# How a nanobody reads a strand and a helix on a planctomycete endonuclease

## The target and its site

The target is an endonuclease, an enzyme that cuts within nucleic acid strands, from a member of the Planctomycetota. The chain modelled here may be a single domain of it. The binder is a nanobody, and both chains are numbered sequentially as shown, not by an antibody scheme.

Target sequence: MYYVYILQSLKTGKLYIGHTDNLARRLQEHNTGRGGKYTRQNSPWKLVYSEHRSDRSSAARREQYLKSTRGSQEKKKLAGVFV

Starting nanobody: QVQLVESGGGLVQAGDSLRLSCAASGRGFSDYYMGWFRQALGKEREFVAVIDGGGDLTYYTDSVKGRFTISRDNAKNTVYLQMNSLKPEDTAVYYCARGRSIRFYGDTLRLGVDYWGQGTQVTVSS

Folding the sequences together gives this model.
Amino acid sequence: MYYVYILQSLKTGKLYIGHTDNLARRLQEHNTGRGGKYTRQNSPWKLVYSEHRSDRSSAARREQYLKSTRGSQEKKKLAGVFV
Amino acid sequence: QVQLVESGGGLVQAGDSLRLSCAASGRGFSDYYMGWFRQALGKEREFVAVIDGGGDLTYYTDSVKGRFTISRDNAKNTVYLQMNSLKPEDTAVYYCARGRSIRFYGDTLRLGVDYWGQGTQVTVSS
Repeated sequence: MYYVYILQSLKTGKLYIGHTDNLARRLQEHNTGRGGKYTRQNSPWKLVYSEHRSDRSSAARREQYLKSTRGSQEKKKLAGVFV
Repeated sequence: QVQLVESGGGLVQAGDSLRLSCAASGRGFSDYYMGWFRQALGKEREFVAVIDGGGDLTYYTDSVKGRFTISRDNAKNTVYLQMNSLKPEDTAVYYCARGRSIRFYGDTLRLGVDYWGQGTQVTVSS
């Protein structure tokens, strides 16, 4: 069981898109400074979107799509963000 | 096709507890968010609680935080709502819902519902 998710920085408004097998753990990691440099610099984060995927490959392809130019409009819609 | 069947509703007094159950048919129960919504007479259906497929991530509407607990048993394809310290304001038809996604619009959580249950009445008298 996998998740594709979108976070929004409460500090900067920037988006983060990822996939994981444990969304609760991953959210905690991002907000406690364990998620890497980019996520520490933009901490704290809120969850704005999440969907379930049945396998890792499907989750990874969905993440790539939402990060791509083709997926940009859907990403903004799902995140509820106006820039 | 999926069916969601709620049970455990009833008439209770303020301060009492109830536990609602929702049995789901079909495959892949653990691949879905499960949620509870409620609708009081003359009002719009409102979000109460949601739980992720693994049972680790939960969200509640503010009016029930600390009183209601959502849980699930994936071996039984069942989601629960434990309702403690019930108030007359909790009187409503409670609906189970299934969805693959959640979204936030400000403070409002939306579950991408694909199936609803038929509902179970909860009535809390003072």

The site centres on a target strand running from Leu47 to His52, with Tyr3 on another strand nearby. To one side lies a greasy helical patch of Leu23, Ala24 and Leu27; elsewhere, Lys77 and Leu78 sit on another helix. In the starting model, CDR3 follows the strand: the backbones of binder residues Arg100, Ile102 and Phe104 hydrogen-bond with those of target His52, Ser50 and Val48. CDR1 adds Tyr33 over Ser50 and His52, while CDR2 brings Asp52 to Tyr3 and Leu57 to the helical patch.

All the structures and all the outcomes described here, whether better, worse or unchanged, are computational predictions, not experimental measurements. Each candidate is built from the best design so far, called the reference, and replaces it only if it scores higher.

## CDR3 and CDR2 along the strand

The first candidate carries S101G, in the middle of CDR3. It scores far below the reference. In the reference, Ser101 rests against target Tyr49 and Glu51; with glycine, the model no longer gives a trustworthy placement, so there are no new contacts to read. A likely reason is that glycine removes a small side chain and makes the loop more flexible.

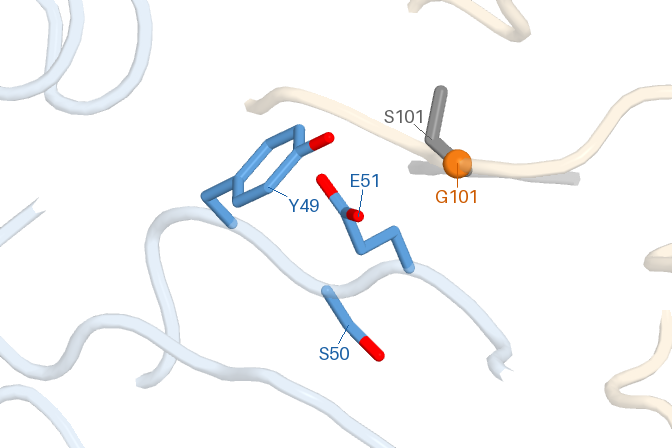
S101G in CDR3, with the old side chain in gray, the new one in orange and target residues Tyr49, Ser50 and Glu51 in blue. Here and below, any dashes link polar atoms that lie close in one sampled model; the text goes by what most predictions agree on, which may be fewer bonds.

D52W, in CDR2, is the next mutation, and it is predicted to be harmful. Asp52 hydrogen-bonds to target Tyr3 and lies against it. Trp52 still touches Tyr3, reaches Leu23 and Leu47, and hydrogen-bonds to Ser50, while Tyr33 gains contact with Glu51. The bulkier residue therefore makes more contacts yet loses the polar link to Tyr3, which may be part of the cost.

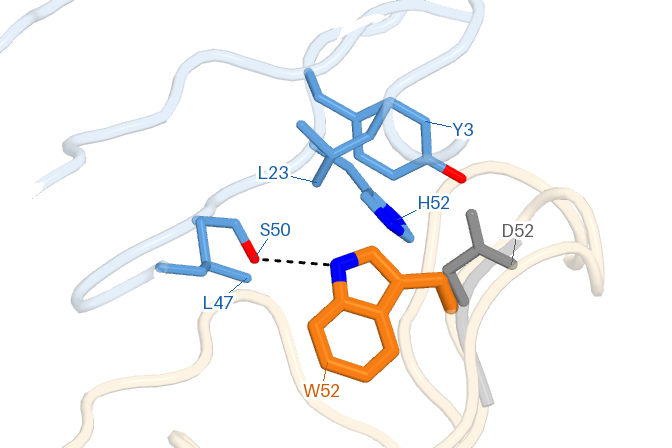
D52W in CDR2, with target residues Tyr3, Leu23, Leu47, Ser50 and His52.

R100D changes the CDR3 residue facing His52, and it is expected to reduce affinity. Both Arg100 and Asp100 keep the backbone pairing with His52, but the arginine side chain also covers that histidine, and the shorter aspartate does not. The backbone of Gly53 also loses its hydrogen bond to His52, although that of Asp31 gains one. Loss of side-chain reach is a plausible reason.

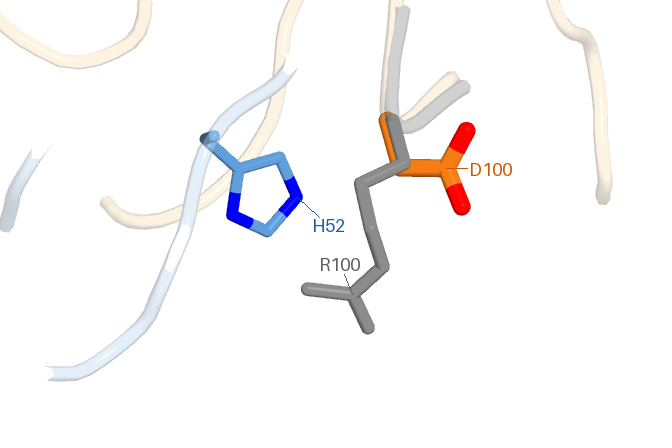
R100D in CDR3, beside target His52.

## CDR1 beside His52 and Ser50

The next candidate combines Y32R in CDR1 with Y105S in CDR3. It scores above the reference, so both mutations are carried forward. The contacts say little about why: residue 32 only grazes target His52 before and after, and residue 105 has no lasting contact with the target in either form. The one gain is a hydrogen bond from the backbone of Gly54 to Tyr3. Since the two changes arrive together, neither can be credited alone.

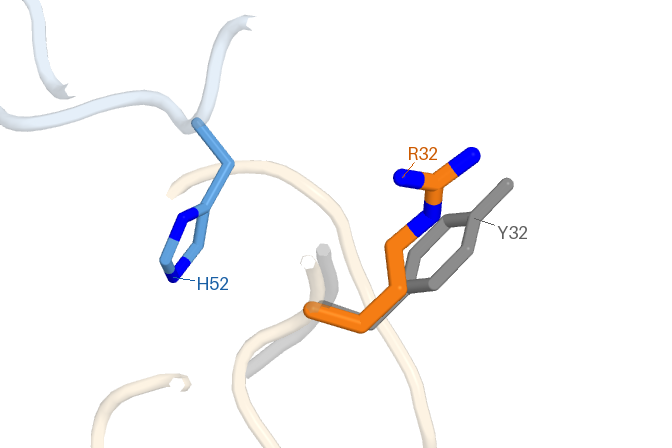
Y32R in CDR1, near target His52.

Y33R and S101G come together in the following candidate, which scores far below the reference. Tyr33 hydrogen-bonds to Ser50 and covers Ser50 and His52, while Ser101 touches Tyr49 and Glu51. With both replaced, the predicted arrangement is too uncertain to interpret. S101G was already costly by itself in the starting design, so the share owed to Arg33 remains unknown.

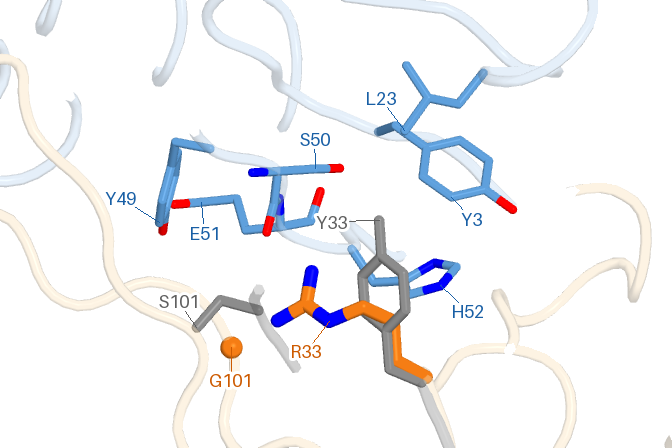
Y33R and S101G laid onto the earlier design's pose, with target residues Tyr3, Leu23, Tyr49, Ser50, Glu51 and His52.

R32K keeps the positive charge at position 32 in CDR1, yet predicted affinity decreases sharply. Lysine, like arginine, makes only glancing contact with His52. Charge alone evidently does not satisfy the model here, and the listed contacts do not show what arginine adds.

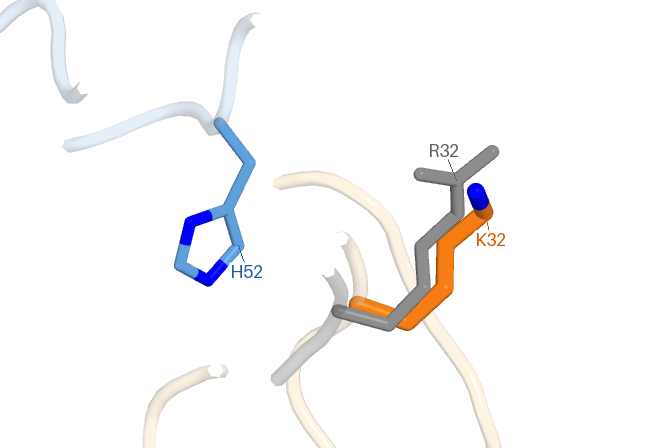
R32K in CDR1, with target His52.

Y33L replaces an aromatic residue of CDR1 with an aliphatic one, and it is predicted to be very harmful. Tyr33 had both its hydrogen bond to Ser50 and its cover over Ser50 and His52; for Leu33 no dependable pose emerges. Leucine lacks both the ring and the hydroxyl, and this candidate cannot say which matters more.

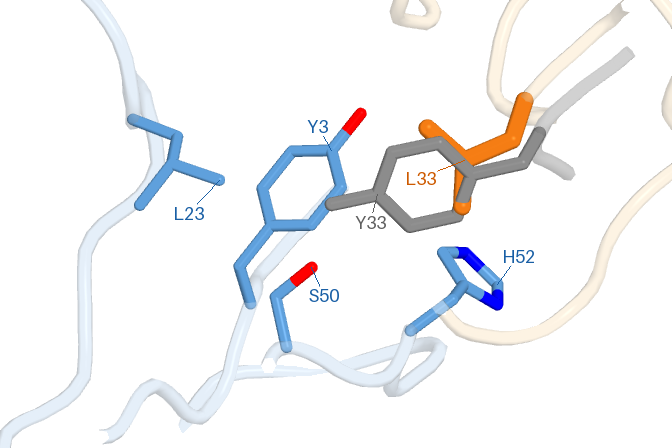
Y33L in CDR1, with target residues Tyr3, Leu23, Ser50 and His52.

## CDR3 from His52 to Leu78

R100S shortens the CDR3 side chain beside His52, and it scores below the reference. Serine keeps the backbone pairing with His52 but gives up the side-chain cover, and Gly54 loses its backbone hydrogen bond to Tyr3. Arg100 also sits close to target Arg53, a like charge that serine would relieve, yet that relief brings no net gain. As with aspartate, the lost length is the likelier problem.

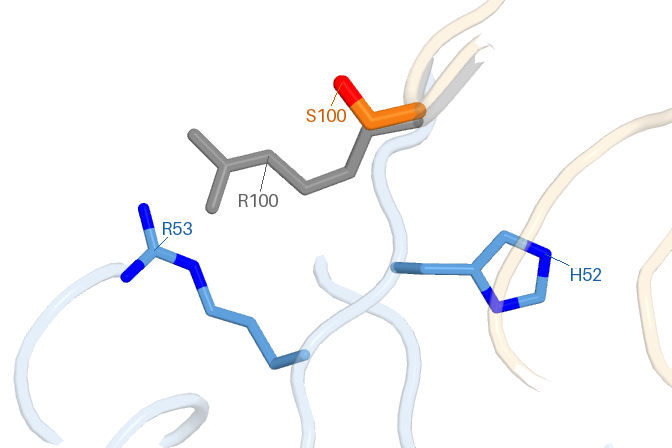
R100S in CDR3, with target residues His52 and Arg53.

R103K, further along CDR3, is predicted to be harmless: it scores about level with the reference, which therefore stays unchanged. Arg103 lies against target Tyr49 and Leu78. Lys103 keeps both contacts, and its side chain adds a hydrogen bond to the backbone of Lys77. A long, positively charged side chain seems to suffice here, with no visible benefit from the extra bond.

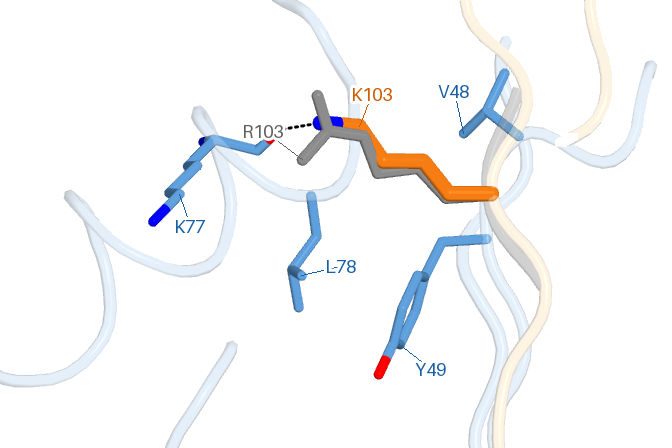
R103K in CDR3, with target residues Val48, Tyr49, Lys77 and Leu78.

## CDR1 again, from the rim to the centre

R32G strips the side chain from position 32, and it is expected to hurt badly. Gly32 still grazes His52, but the neighbourhood shifts: Tyr33 moves off Ser50 and His52 and onto Tyr3, Asp31 takes up contact with His52, and the Gly53 backbone loses its bond there. Glycine's flexibility may let CDR1 settle differently.

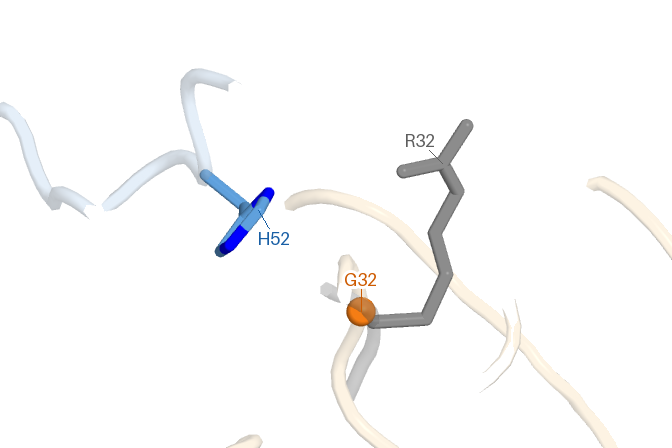
R32G in CDR1, with target His52.

Y33F removes only the hydroxyl from the CDR1 ring, and it is expected to enhance affinity. It becomes part of the reference. The hydrogen bond from Tyr33 to Ser50 disappears, but Phe33 spreads over Tyr3, Ser50, Glu51 and His52. A plausible reading is that this part of the site rewards an aromatic, less polar surface more than the lost bond.

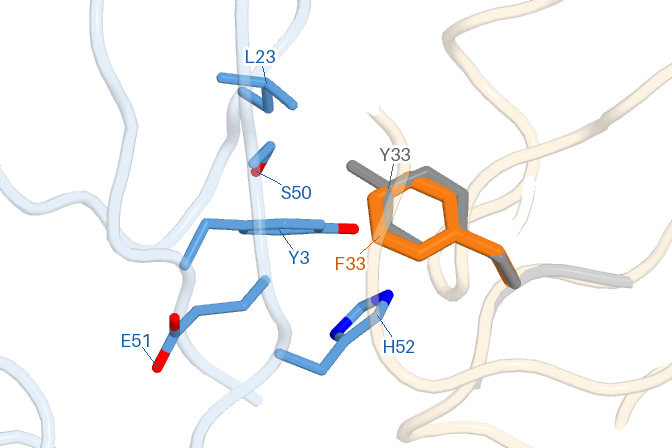
Y33F in CDR1, with target residues Tyr3, Leu23, Ser50, Glu51 and His52.

## The middle of CDR3

S101P puts a rigid residue at the position facing Tyr49 and Glu51, and it scores far below the reference. Serine's contacts with those two target residues cannot be compared with proline's, because the model settles on no reliable placement. Proline restricts the backbone and cannot donate a backbone hydrogen bond, so it may disturb the loop; glycine, at the opposite extreme of flexibility, also fares badly.

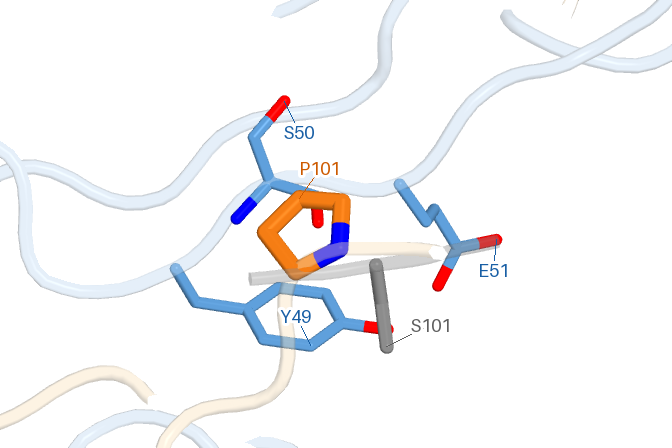
S101P laid onto the earlier design's pose, with target residues Tyr49, Ser50 and Glu51.

I102W and F104M alter two CDR3 residues that pair with the strand, and together they are predicted to be very harmful. Both backbone pairings survive, with Ser50 and Val48. Trp102 even adds contacts with Leu47, Val48 and Ser50, while Met104 trades Leu47 for Lys46. Elsewhere, however, Asp52 loses Tyr3 entirely and Phe33 leaves His52. The larger tryptophan may push the other loops aside, but the pair cannot be separated.

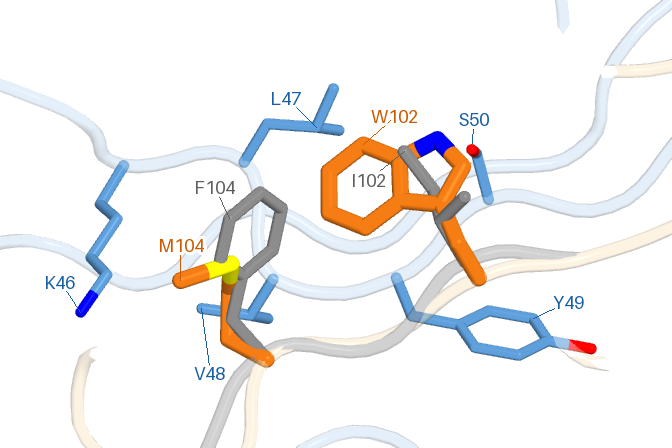
I102W and F104M in CDR3, with target residues Lys46, Leu47, Val48, Tyr49 and Ser50.

## CDR2 over the helical patch

L57Y places an aromatic ring at the CDR2 position above the target's helix. It scores above the reference and is carried forward. Leu57 touches Leu23 and Leu27; Tyr57 keeps both and reaches Leu47, taking over a contact that Tyr59 gives up. Asp56 also gains a hydrogen bond to Asn22, and Phe33 now meets Leu23. The broader ring probably bridges helix and strand better than leucine does.

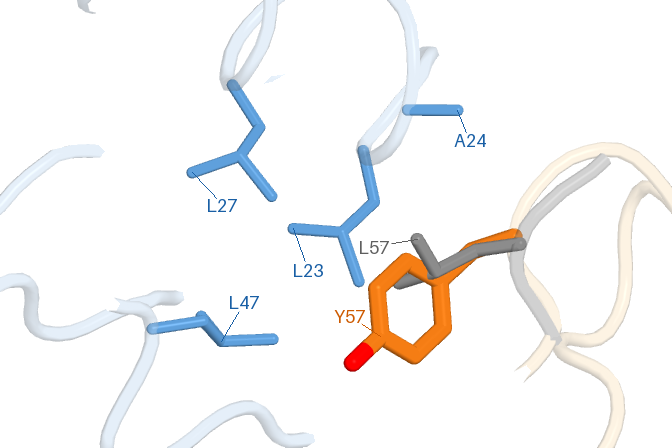
L57Y in CDR2, with target residues Leu23, Ala24, Leu27 and Leu47.

## Loop edges and turns

R32E in CDR1 and F104L in CDR3 come as a pair, and predicted affinity decreases by a wide margin. Leu104 keeps every listed contact of Phe104, with Leu47 and Val48, whereas Glu32 loses even the light touch on His52. Phe33 also leaves His52, Asp52 loses its bond to Tyr3, and Gly53 its bond to His52. Reversing the charge at position 32 may contribute, but the loss cannot be assigned to either mutation.

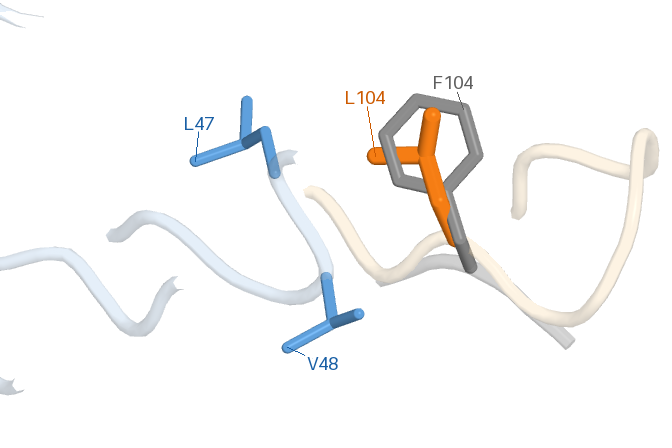
F104L in CDR3, with target residues Leu47 and Val48.

G53S adds a small polar side chain to the CDR2 turn, and it is expected to hurt. The backbone of Gly53 hydrogen-bonds to both Tyr3 and His52. Ser53 keeps the Tyr3 bond and adds one from its side chain, but loses His52. The extra bulk may shift the turn slightly, and a second link to Tyr3 does not make up for it.

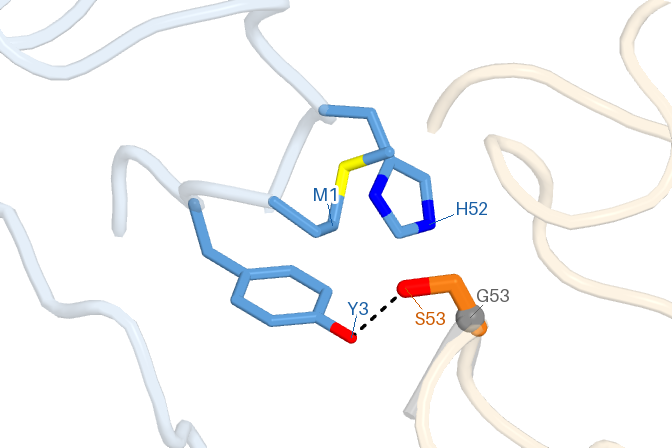
G53S in CDR2, with target residues Met1, Tyr3 and His52.

G106I fills a CDR3 position that has no lasting contact with the target, and it scores far below the reference. No confident arrangement is predicted for the isoleucine form, so the contacts cannot explain the drop. A branched, bulky residue may not suit the loop's own shape there.

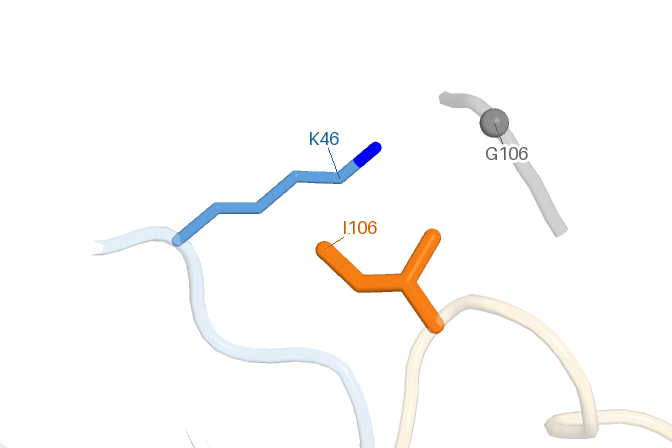
G106I laid onto the earlier design's pose, with target Lys46.

The best design overall is thus the starting nanobody with Y32R, Y33F, L57Y and Y105S, and it scores far above the start.

Final nanobody: QVQLVESGGGLVQAGDSLRLSCAASGRGFSDRFMGWFRQALGKEREFVAVIDGGGDYTYYTDSVKGRFTISRDNAKNTVYLQMNSLKPEDTAVYYCARGRSIRFSGDTLRLGVDYWGQGTQVTVSS

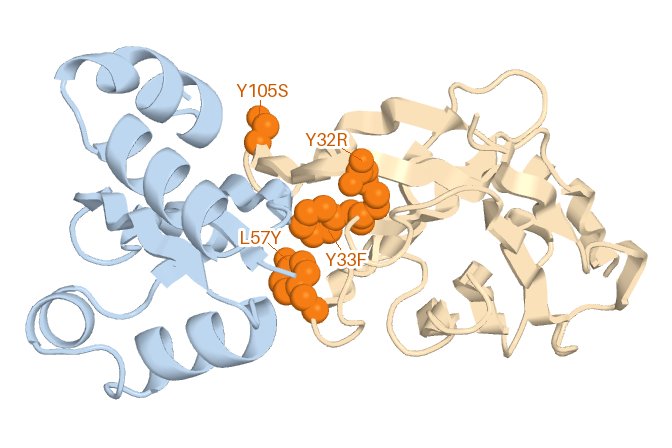
The whole final complex, with the target in pale blue, the binder in pale orange and the side chains that differ from the start as orange spheres.

## What this target wants from a binder

The predictions favor a CDR3 that pairs with the strand through the backbones of residues 100, 102 and 104, though pairing alone is not enough. Position 100 does better with arginine than with aspartate or serine, even though the final model no longer shows its side chain covering His52. Position 101 favors serine over glycine or proline. Position 103 accepts arginine or lysine.

At position 33, an aromatic side chain is favored, with phenylalanine ahead of tyrosine and leucine far behind. Position 57 favors tyrosine over leucine, spanning the target's Leu23, Leu27 and Leu47. Position 52 favors aspartate, which bonds to Tyr3, over tryptophan, and position 53 favors glycine, whose backbone serves both Tyr3 and His52, over serine.

Some advice is less certain. Arginine at position 32 outscores lysine and glycine by a wide margin, for reasons the contacts do not show; its advantage over tyrosine was seen only alongside Y105S. Changes at 102 and 104 were costly only in combinations, so keeping isoleucine and phenylalanine is the cautious choice. What the predictions disfavor most clearly is isoleucine's bulk at position 106, loss of the ring at 33, and glycine or proline at 101.